Minibinder variants against a uracil-DNA glycosylase-like protein

How can a small protein fit a surface where charged side chains, which are costly to strip of water, lie right beside nonpolar patches of proline, alanine and isoleucine? That was the problem posed to a 79-residue minibinder by this site on a uracil-DNA glycosylase-like domain-containing protein from Actinomycetes. Every structure and effect on binding here was a model's prediction, presumably a sensible guess, and none was measured.

The target sequence: MNDWVERLRERLGDAESVPWFDPAAGGTEARSLFLLEAPGQKSMGAEAPLRRTGSGIISIDNDDPTAQNCWTLRAEAGLPYRESLHWNIVPWYLGTADRIAAPGRTEIQRAAPFLHEVISMLPKLEVVVPMGRKAQAGWAAYQERYAPAVHTLTTWHPSPRVFASRPAARQEILDVLRRAADLLDVDVPPAEGD

The starting binder: SLGGRLTYAELAREAEQRGIVYADAYNFFHHDPDGDDDDEDDGEEEVTKEELERLIAMAAEQNPKMQAILEELLDLYFN

Backbone model:
Amino acid sequence: MNDWVERLRERLGDAESVPWFDPAAGGTEARSLFLLEAPGQKSMGAEAPLRRTGSGIISIDNDDPTAQNCWTLRAEAGLPYRESLHWNIVPWYLGTADRIAAPGRTEIQRAAPFLHEVISMLPKLEVVVPMGRKAQAGWAAYQERYAPAVHTLTTWHPSPRVFASRPAARQEILDVLRRAADLLDVDVPPAEGD
Amino acid sequence: SLGGRLTYAELAREAEQRGIVYADAYNFFHHDPDGDDDDEDDGEEEVTKEELERLIAMAAEQNPKMQAILEELLDLYFN
């Protein structure tokens, strides 16, 4: 998958505008895909044009509050880290050196063919979970155009502000992640009593 | 208190002025707005006292510097 990131960076003409896929996550073995709207600054590497000290990868193991919330909730739901993948509707960073920007409709539509390339690299994918309204809008636009053969489960964005403003949001995300885990467990042969 | 009105944009700005890195403030206060190109709306919502208290509780687990700043702002704006 990261060979694709390298080629995308070349096509965009910006060597580090697209963070890497997390090498410790599911990769091509991913059965579930969790989508946010676009890369944040904490996913941008030190060699990126923004000169940030981020990890350079899209990961729930990143040192940011949204990633930490995802990490905790995934673990509570029993979703295997090595069978999941986290990514974005728009794969490239949209901000400046000094300011993060959210995607609009134009960026979502431009990103849809690239998202299709990513989905096409995931032969084991069964469940997609767009998290937040921007990611849901981006995924809905993708589904209308490409009609992927996957389950879709939508939920809240996992940011601290969302949890503060909507106290039930954390539990509702956990319930969706548990539903995703149940869908995947039905399709997996029993292990030897593990 | 400083007038009892605090928006999420002001909260983020106050945190940055007290030394929170912009990326951390953005990530912590990120809104999930409706609609296309709605970049200006996510900061104009008022922070309730209860919301700020919940943000403090989450900051206690994730960012102790943010926790201390938010506690100061709670005292300044709501007490």

Each variant was made from, and compared with, the parent sequence, meaning the best design up to that point.

1. L55V changed a leucine in the binder's fourth helix that rested against target Pro160 and Ala164. The variant ranked worse. Valine only grazed Ala164, so the shorter side chain probably could not span this nonpolar patch.

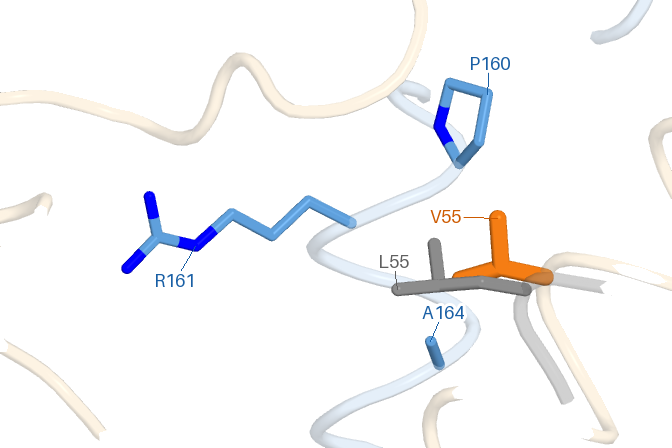
L55V near target Pro160, Arg161 and Ala164, with the old side chain gray, the new one orange and target residues blue. Throughout, dashed lines are the polar contacts of just the one model drawn; the description keeps to bonds found in a majority of the models.

2. F29D/E51K altered Phe29 in helix 2, whose backbone hydrogen-bonded to target Arg161, and Glu51 in helix 4, which touched target Ala164 and Ser165. This pair ranked worse than the parent sequence. Lys51 kept both neighbors, but Asp29 hardly reached Arg161, and binder Tyr22 lost hold of target Ile100. Helix 2 may have been unsettled, though neither substitution was tested alone.

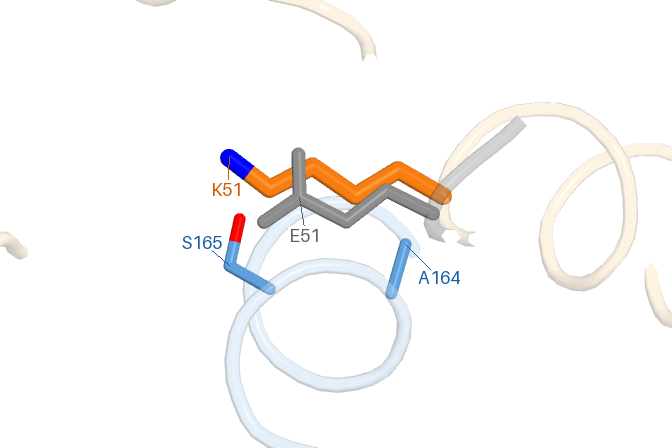
E51K beside target Ala164 and Ser165.

3. D39E/L55V combined a change at Asp39 in helix 3, which had no lasting target contact, with shortening of the leucine over target Pro160 and Ala164. It ranked far worse. The binder could not be placed reliably on the target. Valine had already been costly alone, but no contacts were available to explain the larger drop.

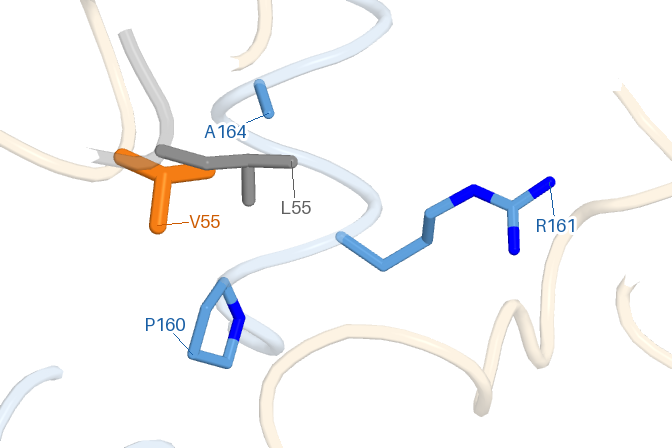
L55V with target Pro160, Arg161 and Ala164.

4. Y22F removed the hydroxyl from a helix 2 tyrosine that lay against target Gln41, Asp98, Arg99 and Ile100 and hydrogen-bonded to the Ile100 backbone. The ranking was about the same, and tyrosine stayed. Phenylalanine lost that bond and Gln41 but still met the target loop, suggesting that the ring did most of the work.

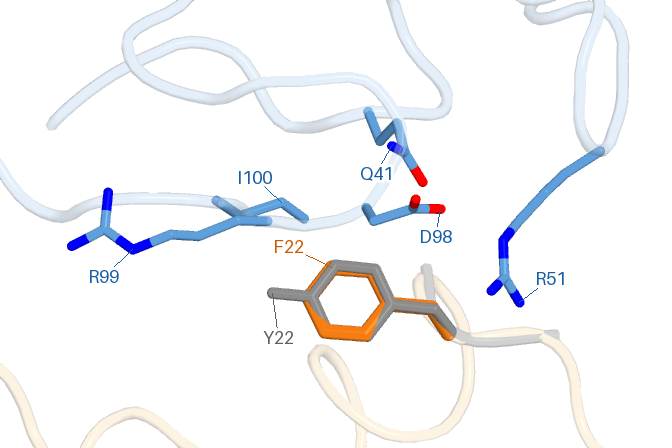
Y22F among target Gln41, Asp98, Arg99 and Ile100.

5. Y26L/D32Y replaced Tyr26 in helix 2, which touched target Ile100, and the loop residue Asp32, which met target Gly132, Arg133 and His157 and hydrogen-bonded to the backbone of Arg133 and Lys134. The result ranked worse. Leu26 left Ile100, as did binder Tyr22, while Tyr32 settled against target Ile100, Ala101 and Ala102. Either the lost ring or competition from the new one could have been responsible.

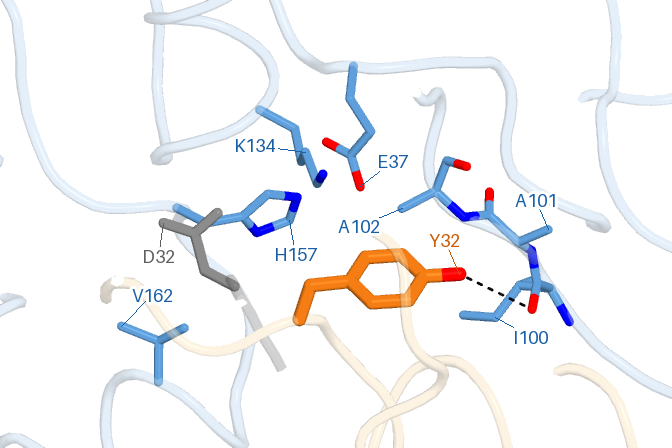
D32Y with target residues including Ile100, Ala101, Ala102 and His157.

6. L55A cut the helix 4 leucine covering target Pro160 and Ala164 down to a methyl group. This variant ranked far worse, and no dependable binding arrangement emerged. The order of leucine, then valine, then alanine suggested that this position needed enough nonpolar bulk to reach the target.

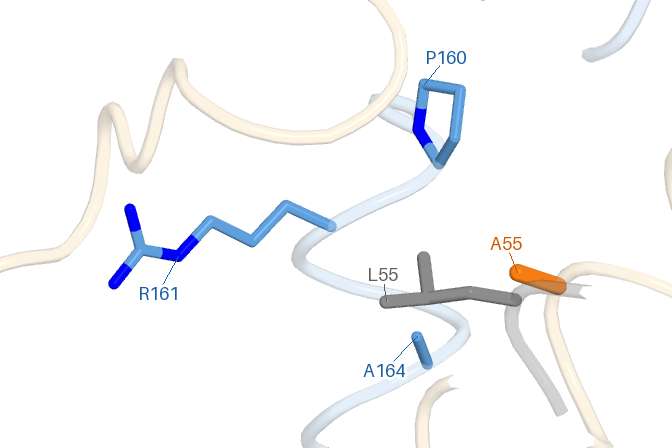
L55A near target Pro160, Arg161 and Ala164.

7. Y8W enlarged the aromatic residue in helix 1 that leaned on target Arg161. It ranked far better and became the parent sequence. Trp8 touched the same arginine, while the binder loop lost contacts with target Arg133 and Lys134. No new partner explained the gain, but a broad, electron-rich indole plausibly offered the positively charged arginine a better surface.

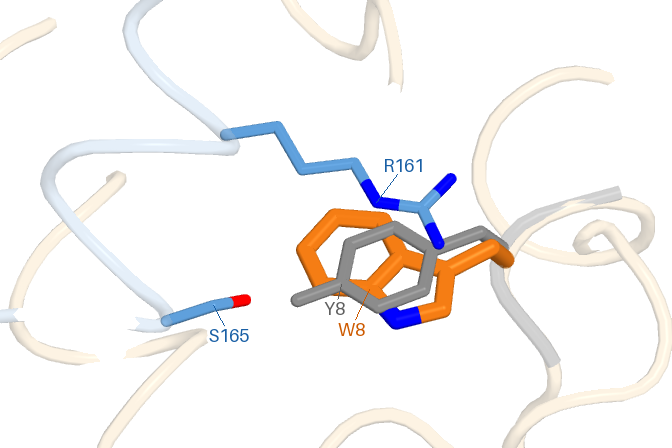
Y8W beside target Arg161 and Ser165.

8. F28Q put a polar amide in place of a helix 2 ring that contacted target Pro65 and Pro160, at a position whose backbone hydrogen-bonded to that of Arg161. Against the new parent sequence, it ranked worse. Gln28 retained only Pro65, the binder shifted, and its Tyr22 lost target Ile100. The ring had probably steadied the interface by bridging the prolines.

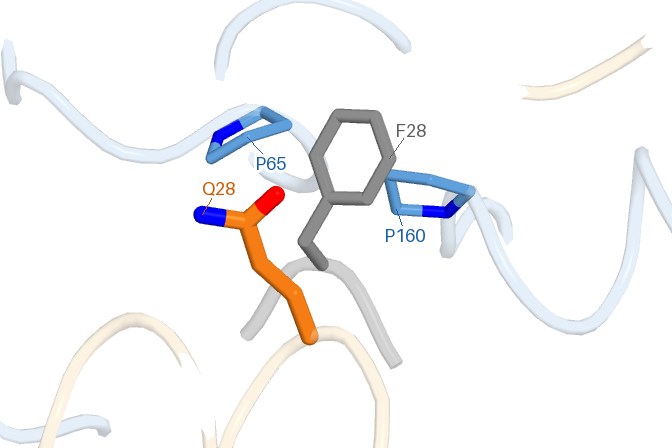
F28Q with target Pro65 and Pro160.

9. Q62Y changed a helix 4 glutamine that touched target Pro65 and hydrogen-bonded to Asn69. The variant ranked about level and was not kept. Tyrosine preserved both interactions and also reached target Gln68, so either side chain apparently met the needs of this position.

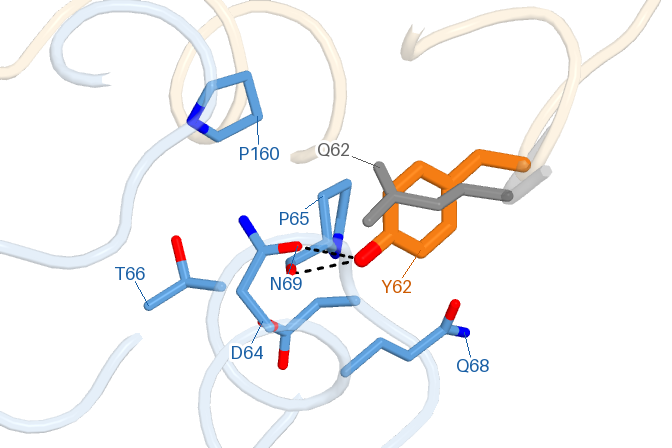
Q62Y near target Pro65, Gln68 and Asn69.

10. E61Y replaced a helix 4 glutamate that made no consistent contact with the target. The ranking hardly moved, leaving the parent sequence in place. Tyr61 found no regular partner either, which probably explained the tolerance. Elsewhere, binder His31 took over from His30 against target Glu37, His157 and Ser159, without evident benefit.

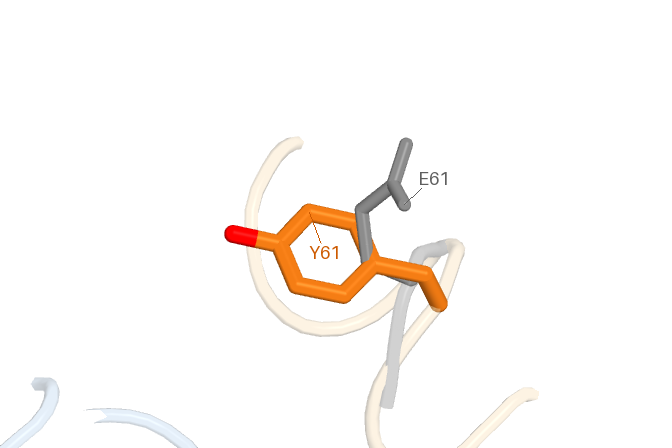
E61Y, with no target residue near enough to be drawn.

11. P33D/Q62Y altered a loop proline that brushed target Arg133 and Lys134, along with the glutamine facing target Pro65 and Asn69. Together they ranked about the same, and neither was carried forward. Tyr62 behaved as before, and binder Asp42 gained a salt bridge to target Arg161. Asp33 only skimmed its positive neighbors, perhaps too loosely for its charge to matter.

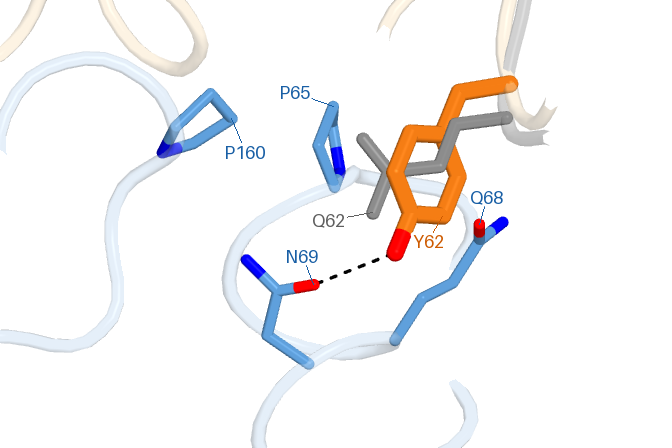
Q62Y alongside target Pro65, Gln68, Asn69 and Pro160.

12. F28I exchanged the ring between target Pro65 and Pro160 for a branched aliphatic side chain. Isoleucine ranked worse. It touched both prolines, yet the backbone bond to target Arg161 disappeared and the binder moved, taking its Tyr22 and Tyr26 off target Ile100. Nonpolar character alone thus seemed insufficient without the ring's size or flat shape.

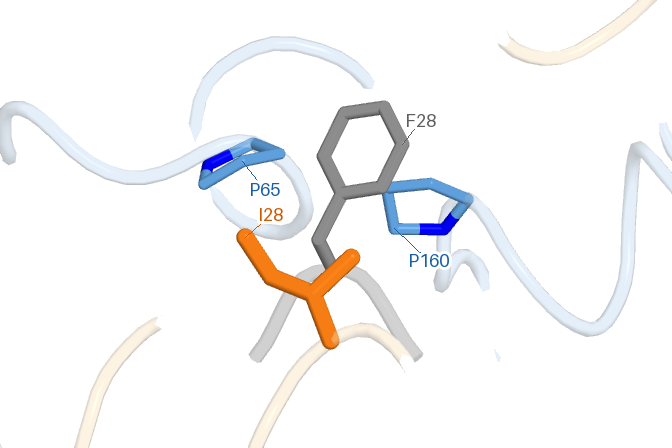
F28I beside target Pro65 and Pro160.

13. F28G/E51K removed that same proline-bridging ring and reversed the charge of Glu51, which touched target Ala164 and now hydrogen-bonded to Ser165. The combination ranked far worse. The binder shifted, Gly28 made only glancing contact with target Arg161, and Lys51 kept its neighbors but lost the hydrogen bond. The other position 28 variants made the missing ring a likely cause, although lysine may have contributed.

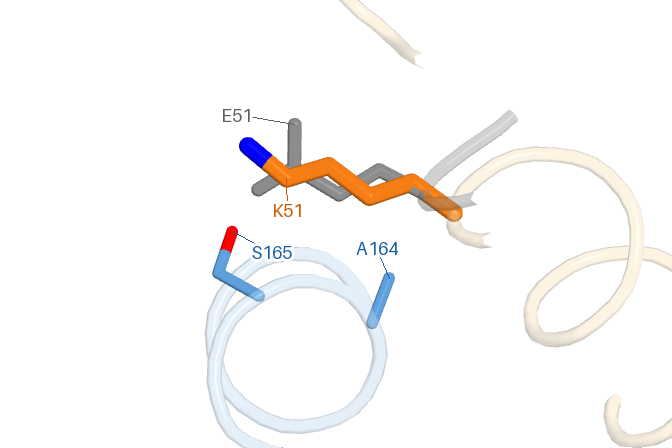
E51K near target Ala164 and Ser165.

14. D32S/D42A removed two binder carboxylates: Asp32, lying against target Gly132, Arg133 and His157, and Asp42 in helix 3, which scarcely met target Arg161. This variant ranked better and became the parent sequence. Ser32 lightly touched target Arg161 and Val162, the Ala42 backbone hydrogen-bonded to Arg161, and binder His31 replaced His30 at target Glu37. That histidine exchange had brought no gain in variant 10. Less crowding of negative charge may have let this acidic stretch settle, but neither substitution could be credited separately.

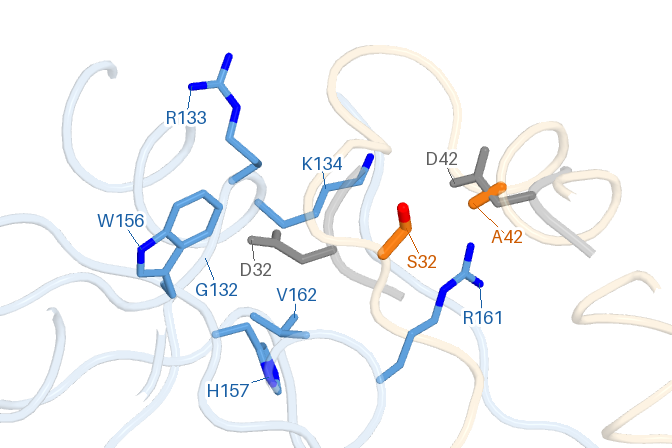
D32S/D42A with target residues including Arg133, His157, Arg161 and Val162.

15. G43R added a long, positive side chain at a helix 3 glycine that had only faint contact with target Arg161. The ranking was essentially unchanged, so glycine remained. Arg43 lay near target Arg99, a like charge, and its flexibility or exposure to water may have softened any repulsion.

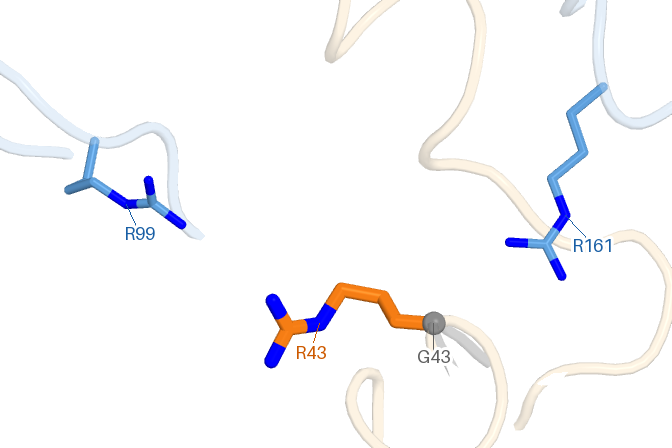
G43R near target Arg99 and Arg161.

The best design was variant 14, carrying Y8W/D32S/D42A. It ranked far better than the start, and its interface was predicted with confidence.

Its sequence: SLGGRLTWAELAREAEQRGIVYADAYNFFHHSPDGDDDDEDAGEEEVTKEELERLIAMAAEQNPKMQAILEELLDLYFN

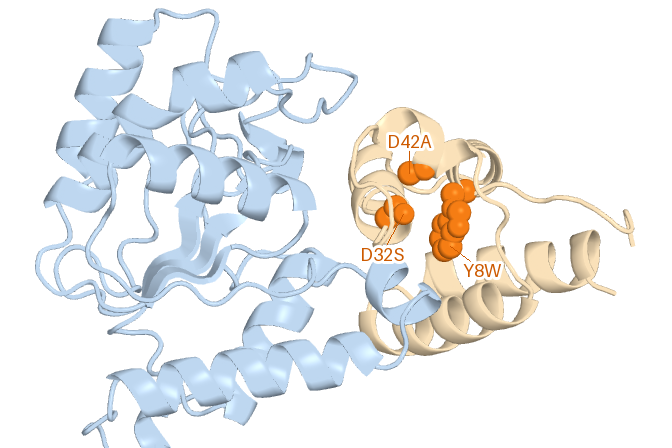
The final complex, with the target pale blue, the binder pale orange and the side chains changed by Y8W/D32S/D42A as orange spheres.

What, then, did this target want? The predictions favored tryptophan at binder position 8 against target Arg161, phenylalanine at 28 across target Pro65 and Pro160, and leucine at 55 over target Pro160 and Ala164. Either tyrosine or phenylalanine served at 22, beside target Ile100. Around these, the best design kept polar links that were never varied: binder Asp24 to target Lys42, binder Asn27 to target Asp64 and Thr66, and binder Glu45 to target Arg161.

The predictions also favored small, neutral residues at 32 and 42, taken together, and were indifferent to the larger side chains tried at 43, 61 and 62. They disfavored the pairs F29D/E51K and Y26L/D32Y. For predicted binding, the clearest things to avoid were shortening Leu55 and giving up the ring of Phe28.